Scientist: The target is a DUF1508 domain-containing protein from Streptomyces.

Target sequence: MTVTKDVDGADGGERPDTSGARCRIDVDADGAYSWRVVAQNGRVVAVSARPYGEYGHCRSAFETLCRDHAELAGAVQHTAGGNGWMWLLRDAAGGVVAVSARPYERHSTCRAAWQRFRALLTDMVEVTGSCP

Starting minibinder: QMSIEEFLNSLPGLSPATRFALSTAYIRALVGLPMSRKEIEKIVKRAAKPLKKAMKDPKLKRFVEYLAKVLGFPDSKEFEKLLQ

Structure prediction before any mutation:
Amino acid sequence: MTVTKDVDGADGGERPDTSGARCRIDVDADGAYSWRVVAQNGRVVAVSARPYGEYGHCRSAFETLCRDHAELAGAVQHTAGGNGWMWLLRDAAGGVVAVSARPYERHSTCRAAWQRFRALLTDMVEVTGSCP
Amino acid sequence: QMSIEEFLNSLPGLSPATRFALSTAYIRALVGLPMSRKEIEKIVKRAAKPLKKAMKDPKLKRFVEYLAKVLGFPDSKEFEKLLQ
């Protein structure tokens, strides 16, 4: 069973000059909720690093990320197998909050993707702050 | 050089929820995030039919073997056992 919900506040928050990126929250068959950020072109660019037991907890975690992402520690690291690069964001306790939705072949491409994701979060904070 | 998205989209009979779970497990394994062995096995078992069918195509089989290693099954016998 799959449930998908958009959190971007769609009715009043859709503006021509704002980002088209959206947060989608999905649940797996075990009731584990996860958020992902989908860019305007439909590609998933980021996913939550952990599952949540409830929709509201997952949504609140994403909203906190949008608000506080400038205070999170970003890193670009090799994949565990060493065949690519991933970016991730850690909170002050060292826990991973968000990760890239795919590996990248080059460090520079991965870093650029991380920078674009941070810019997307900034734009989403402005939209989210208007709607919810 | 097949992406996880290309691989998962090529598998008939894979539900959106299972595709999402498997993609997430793969991503977390690539960055070294802990995920219980039991949770990984449950997800793989849900995808067992499409993965077993993919093993019959040489191109897809290579990706399945790679995926198994990423998920923590360096011995393909253990992984293949889950697909039973």
């Amino acid at each position: 069973m799959t449930v998908t919900k958009d959190v971007d506040g769609a009715d009043g928050g859709e503006r021509p000059d704002t980002s088209g990126a959206r947060c989608r929250i999905d649940v797996d068959a075990d009731g584990a909720y996860s958020w992902r950020v989908v860019a305007q072109n439909g590609r998933v660019v980021a996913v939550s690093a952990r599952p949540y037991g409830e929709y509201g907890h997952c949504r609140s975690a994403f909203e906190t990320l949008c608000r506080d992402h400038a205070e999170l520690a970003g890193a670009v690291q090799h994949t565990a197998g060493g065949n690519g690069w991933m970016w991730l964001l850690r909170d002050a306790a060292g826990g991973v909050v968000a990760v890239s939705a795919r590996p990248y072949e080059r460090h520079s491409t991965c870093r650029a993707a991380w920078q674009r994701f941070r810019a997307l979060l900034t734009d989403m904070v402005e939209v989210t702050g208007s709607c919810p | 050089q097949m992406s996880i998205e290309e691989f998962l989209n090529s598998l008939p009979g894979l539900s959106p929820a299972t595709r999402f779970a498997l993609s997430t497990a793969y991503i977390r394994a690539l960055v070294g995030l802990p995920m219980s062995r039991k949770e990984i096995e449950k997800i793989v078992k849900r995808a067992a039919k499409p993965l077993k069918k993919a093993m019959k195509d040489p191109k897809l089989k290579r990706f399945v073997e790679y995926l198994a290693k990423v998920l923590g099954f360096p011995d393909s016998k253990e992984f293949e056992k889950l697909l039973q």

Every structure here is computed, and each effect on binding reflects a calculated interface score rather than a measurement.

What does P16Y+I27T do in the first round?

Colleague: Predicted affinity is essentially unchanged. Both positions lie in the binder's second helix. Pro16 only grazes the target's Thr2, whereas tyrosine hydrogen-bonds to the target's Arg24, Asp26 and Arg36. Meanwhile, Ile27 rests against the target's Val47 and Ala101, which the smaller threonine merely brushes. A gain may offset a loss, but this pair cannot establish that. The starting sequence remains the working design.

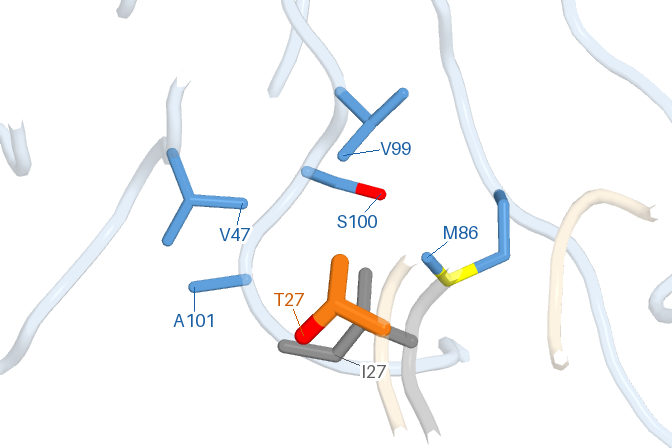
I27T beside target Val47, Met86, Val99, Ser100 and Ala101, with the old side chain gray, the new one orange and target residues blue. These views use one predicted model apiece and draw its polar contacts as dashes; a bond that most other predictions lack is treated as absent in the text.

Scientist: What about A17L+R28L, in the same helix?

Colleague: The pair comes out about level in the prediction and is not kept. Ala17 touches the target's Thr2, while leucine there finds no lasting partner. Arg28 lies against the target's Ala49 and Arg50 and hydrogen-bonds to the Ala49 backbone. Leucine cannot make that side-chain bond and retains only the Ala49 packing. The binder's Val31 picks up the target's Val99, which might compensate.

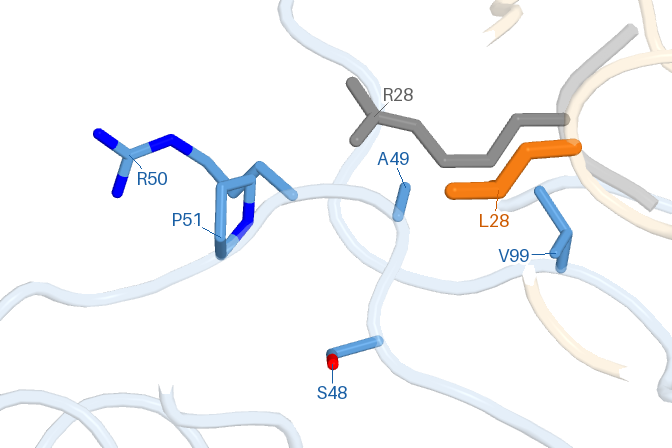
R28L with target Ser48, Ala49, Arg50, Pro51 and Val99.

Scientist: How does I40L+R46K fare, in the third helix?

Colleague: Predicted affinity decreases, so both are dropped. Position 40 has no steady contact with either side chain. Arg46 packs against the target's Ala29 and forms a salt bridge with its Asp30; lysine keeps the packing but loses the bridge. Arginine's longer reach and broad charged tip may suit that loop better, though I40L could also contribute.

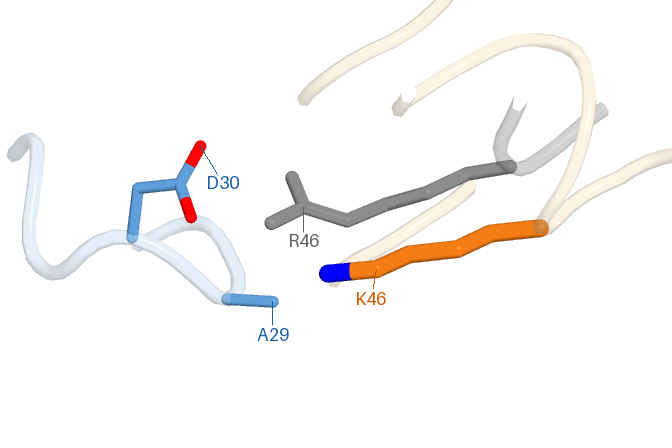
R46K with target Ala29 and Asp30.

Scientist: And L30N+V31W?

Colleague: It is far inferior by the score and is discarded. The variant has no reliable placement, so only the old contacts can guide us. Near the end of the second helix, Leu30 nestles against the target's Thr79 and Pro103 and shares a backbone hydrogen bond with Ala80. Val31 contacts the target's Met86, and its backbone bonds to Gln77. Asparagine sacrifices nonpolar surface and tryptophan adds much bulk; either could unseat this region.

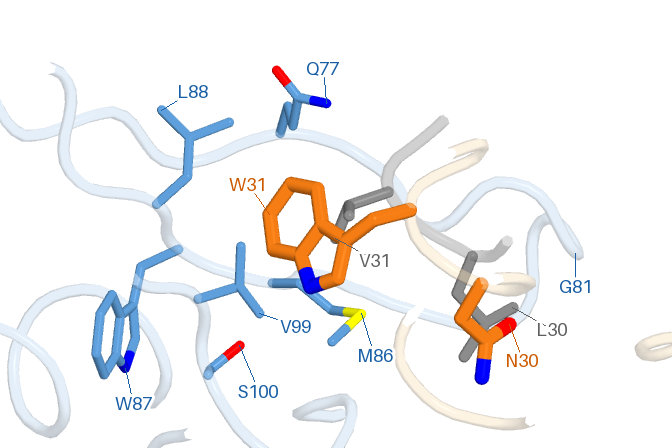
V31W and L30N, with target residues including Gln77, Met86, Leu88 and Val99.

Scientist: What happens with L33Y+K42H?

Colleague: Predicted affinity is much lower, and the working design stays. Leu33, in the loop after the second helix, sits against the target's Ala49 and Val96. Lys42, in the third helix, makes a salt bridge to the target's Asp30. Tyrosine may fit the small nonpolar patch poorly, and histidine is shorter than lysine and mostly neutral. With the variant's position uncertain, neither explanation can be checked.

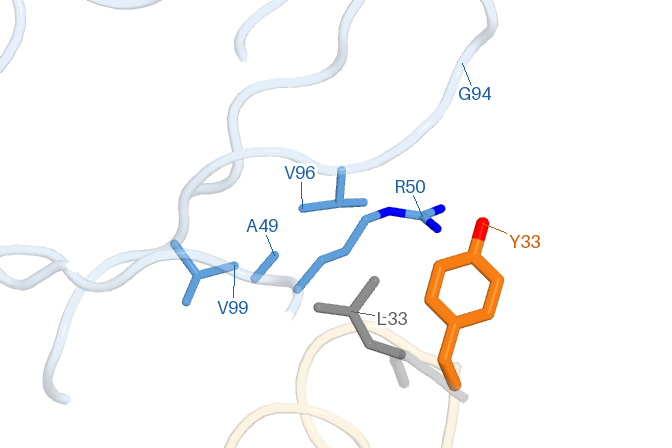
L33Y with target Ala49, Arg50, Gly94, Val96 and Val99.

Scientist: The next round is F20Y+L33A. What does it give?

Colleague: It falls far behind in the prediction, again without a trustworthy docking arrangement, and is set aside. Phe20, in the second helix, lies across the target's strand residues Asp26, Ser34 and Arg36. Tyrosine adds a hydroxyl that would need room and a bonding partner. Alanine at 33 removes most of the side chain that reaches the target's Ala49 and Val96. Either might be responsible.

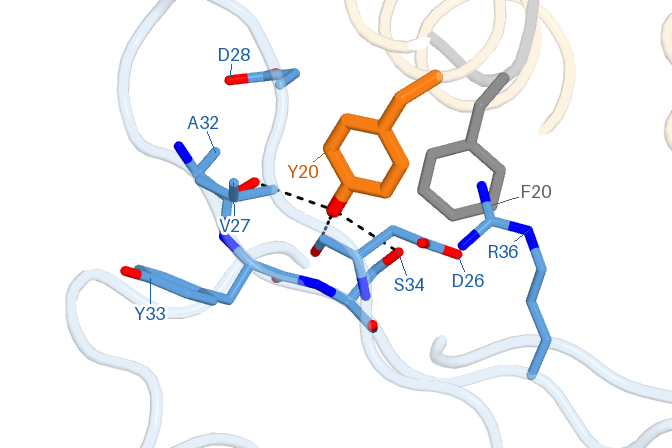
F20Y with target residues including Asp26, Val27, Ser34 and Arg36.

Scientist: What does I27T do alone?

Colleague: Predicted affinity holds about steady, and isoleucine stays. Threonine keeps the contact with the target's Ala101 but gives up Val47. Both side chains branch close to the backbone, so threonine may fill enough of the same space in this design. It also suggests that the extra hydrogen bonds from P16Y brought little benefit in the first round.

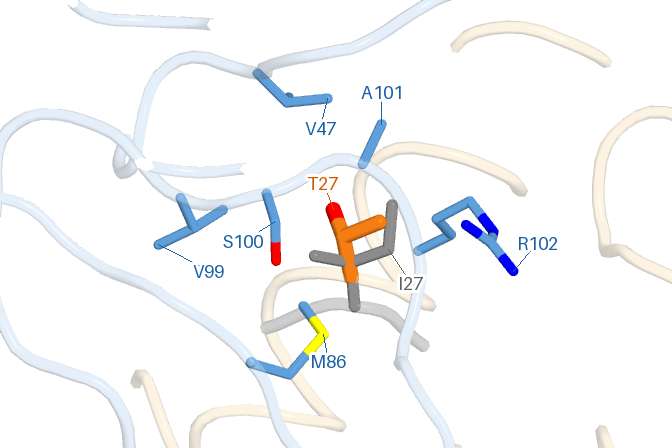
I27T with target residues including Val47, Met86 and Ala101.

Scientist: And I27M+L33T?

Colleague: Predicted affinity decreases sharply, so neither is carried forward. The model cannot place this variant with confidence. Methionine is longer and more flexible than the isoleucine facing the target's Val47 and Ala101, while threonine is shorter and more polar than the leucine facing Ala49 and Val96. Every pair that changes Leu33 has so far done badly, which casts suspicion on that position without isolating it.

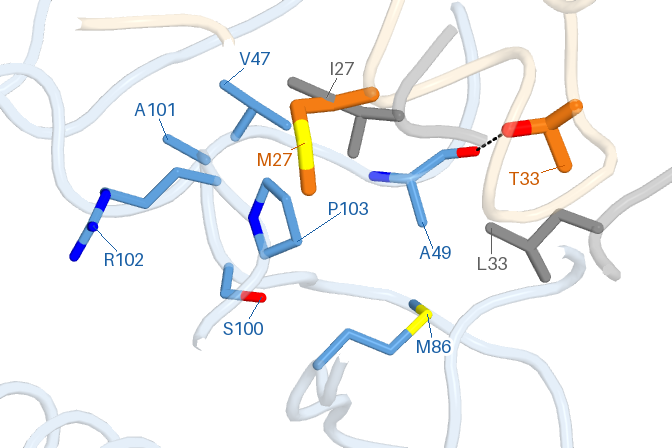
I27M and L33T, with target residues including Val47, Ala49, Met86 and Ala101.

Scientist: What comes of N9D+M35L?

Colleague: Predicted affinity increases greatly, and this becomes the working design. Yet neither position 9, in the first helix, nor loop position 35 has a steady target contact before or after. Elsewhere, the binder's Arg28 gains a hydrogen bond to the target's Ser34 and Val31 gains packing against Val99, while Lys42 loses its salt bridge to the target's Asp30.

Scientist: How could residues without contacts matter?

Colleague: They might alter the binder's own packing or charge, and so how it presents the second helix. That is an inference, and neither replacement can be credited separately.

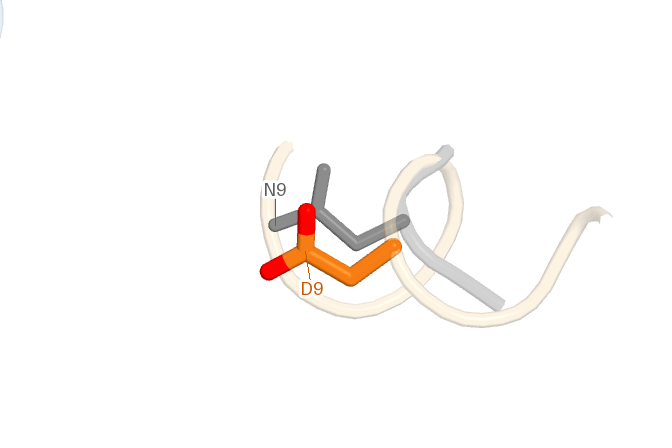
N9D, with no target residue near enough to be drawn.

Scientist: On that background, what about A21L+L30R?

Colleague: The variant is much inferior by the score and is not adopted. Ala21, in the second helix, just skims the target's Asp28, so leucine might crowd that spot. Leu30 now contacts the target's Met86 as well as Thr79 and Pro103, and arginine would bring a charge into these largely nonpolar surroundings. No dependable binding geometry emerges to tell the effects apart.

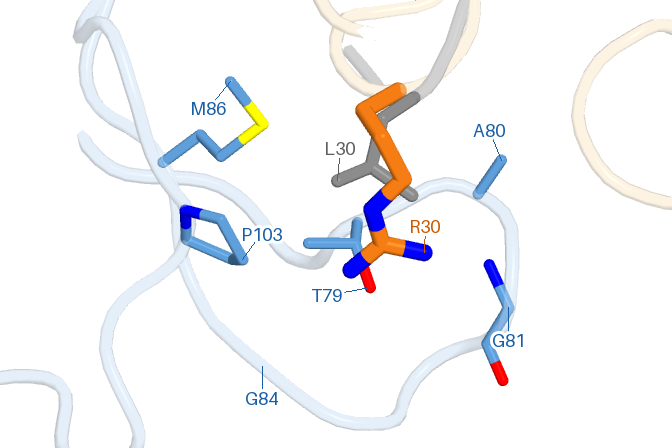
L30R, laid onto the earlier design's pose, with target residues including Thr79, Ala80, Met86 and Pro103.

Scientist: What does I27T do in the present working design?

Colleague: This time predicted affinity is lower, so Ile27 stays. Both side chains pack against the target's Ala101, and the binder's Lys42 even recovers its bridge to the target's Asp30, so the contacts do not explain the decline. A replacement that is neutral in one background can carry a cost in another.

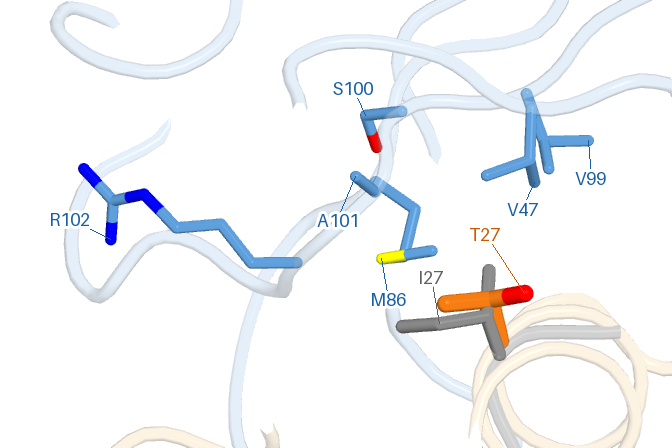
I27T with target residues including Val47, Val99 and Ala101.

Scientist: How about L33F by itself?

Colleague: It comes out well behind in the prediction, and leucine is retained. Phenylalanine keeps the target's Val96 and trades Ala49 for Val99, but the binder shifts. Its Phe20 backbone, Ser23 and Thr24 gain hydrogen bonds to the target's Arg36, while its Arg28 loses those to Ser34, Ser48 and the Arg50 backbone. The ring seems to displace the binder from a more favorable seat. Taken with the tyrosine, alanine and threonine variants, this suggests that position 33 needs leucine's size and shape as well as its nonpolar character.

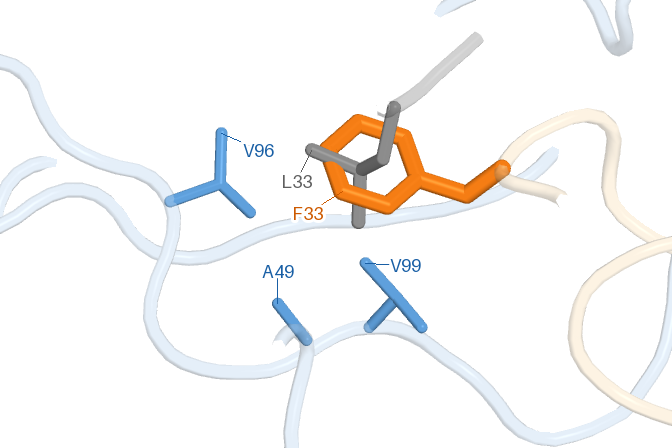
L33F with target Ala49, Val96 and Val99.

Scientist: And F20Y+L30Y?

Colleague: Predicted affinity drops steeply, with no credible placement, and the pair is rejected. Phe20 gains a hydroxyl over the target's Asp26, Ser34 and Arg36, and Leu30 becomes a larger polar ring beside Thr79, Met86 and Pro103. Asparagine, arginine and tyrosine at 30 all appear in poorly scoring variants, consistent with a need for compact nonpolar packing. However, neither position has been changed alone.

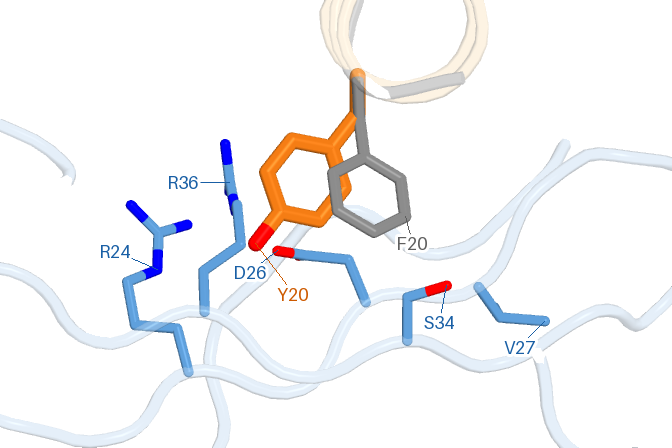
F20Y, laid onto the earlier design's pose, with target Arg24, Asp26, Val27, Ser34 and Arg36.

Scientist: What is the effect of Y26F?

Colleague: It is inferior by the score, so tyrosine remains. Tyr26, in the second helix, makes only glancing contact with the target's Pro103, and phenylalanine has no persistent contact. So small a difference hardly explains the result; the hydroxyl may have a role within the binder.

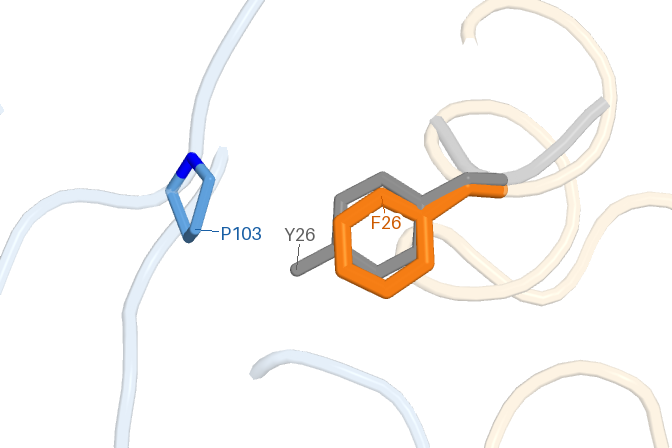
Y26F with target Pro103.

Scientist: What about I4Q, in the first helix?

Colleague: Predicted affinity is higher, and I4Q joins the working design. Neither isoleucine nor glutamine steadily contacts the target. However, the binder's Glu5 now packs against the target's Pro103, Thr24 against Val47, and Leu35 against Pro51, while Leu33 loses Ala49. The polar replacement may let the helices settle a little differently, spreading contact across the site.

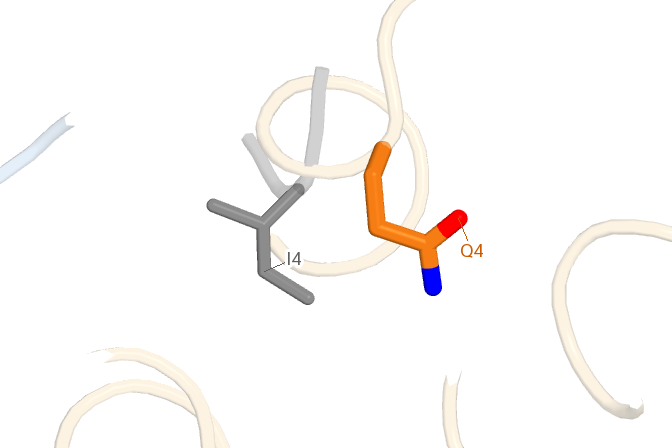
I4Q, with no target residue within drawing range.

Scientist: And E5F, next door?

Colleague: Predicted affinity decreases markedly, so Glu5 is kept. Glutamate rests on the target's Pro103, and phenylalanine extends to Ala101 and Arg102 too. But the second helix rearranges its contacts: Phe20 loses the target's Val27, Thr24 loses Val47, and Ile27 exchanges Met86 for Val47. Leu33 regains Ala49. The ring may gain peripheral contact at the expense of central packing, and losing a negative charge near the target's Arg102 could also matter.

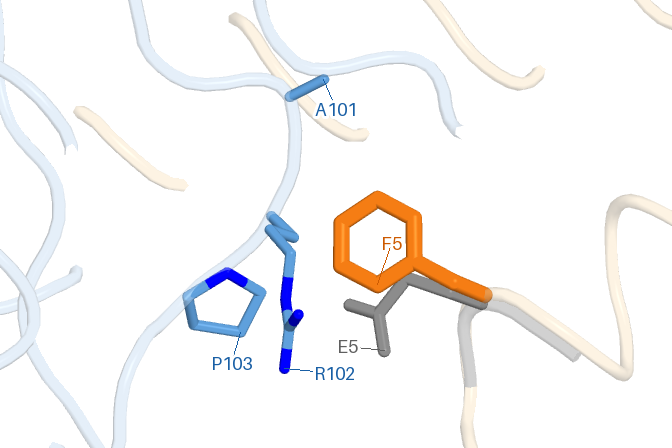
E5F with target Ala101, Arg102 and Pro103.

Scientist: Which design is best overall?

Colleague: The one carrying I4Q+N9D+M35L. Its predicted affinity is far higher than the starting design's, and its interface is modelled with confidence.

Final sequence: QMSQEEFLDSLPGLSPATRFALSTAYIRALVGLPLSRKEIEKIVKRAAKPLKKAMKDPKLKRFVEYLAKVLGFPDSKEFEKLLQ

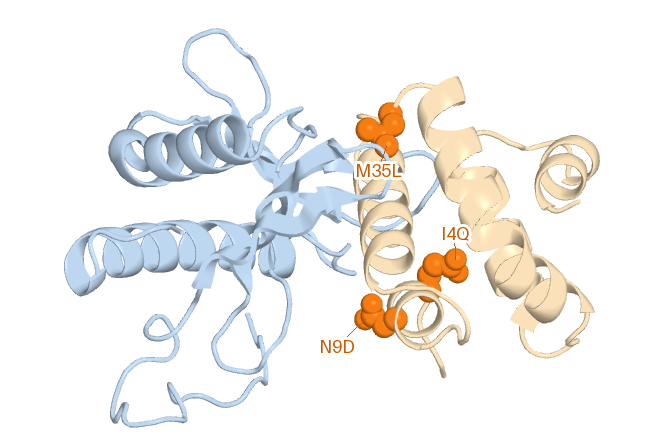
The whole final complex, with the target pale blue, the binder pale orange and side chains that differ from the start as orange spheres.

Scientist: So what does this target want from a binder?

Colleague: The predictions favor a helix laid across the target's strands, with nonpolar side chains of well-matched size. In the binder, that means Phe20 over the target's Asp26, Val27, Ser34 and Arg36; Ile27 against Met86 and Ala101; Leu30 among Thr79, Met86 and Pro103; and Val31 against Met86 and Val99. The backbones of Leu30 and Val31 bond to the target's Ala80 and Gln77. In the following loop, Leu33 covers the target's Val96 and Leu35 meets Pro51. The evidence for Phe20, Leu30 and Val31 comes only from paired replacements.

Among polar contacts, the favored design has Arg46 bridging to the target's Asp30, and Arg28 bonding to Ser34, Ser48 and the nearby backbone, although an early variant tolerates leucine at 28. It also keeps Glu5 and Tyr26 at the margin, with Gln4 and Asp9 acting indirectly, if Asp9 contributes at all.

The predictions argue against aromatic rings at 5 and 33, and more tentatively against shrinking Leu33, enlarging Val31 or adding polar groups at 20 and 30. They favor preserving how the second helix sits over adding contacts that disturb it.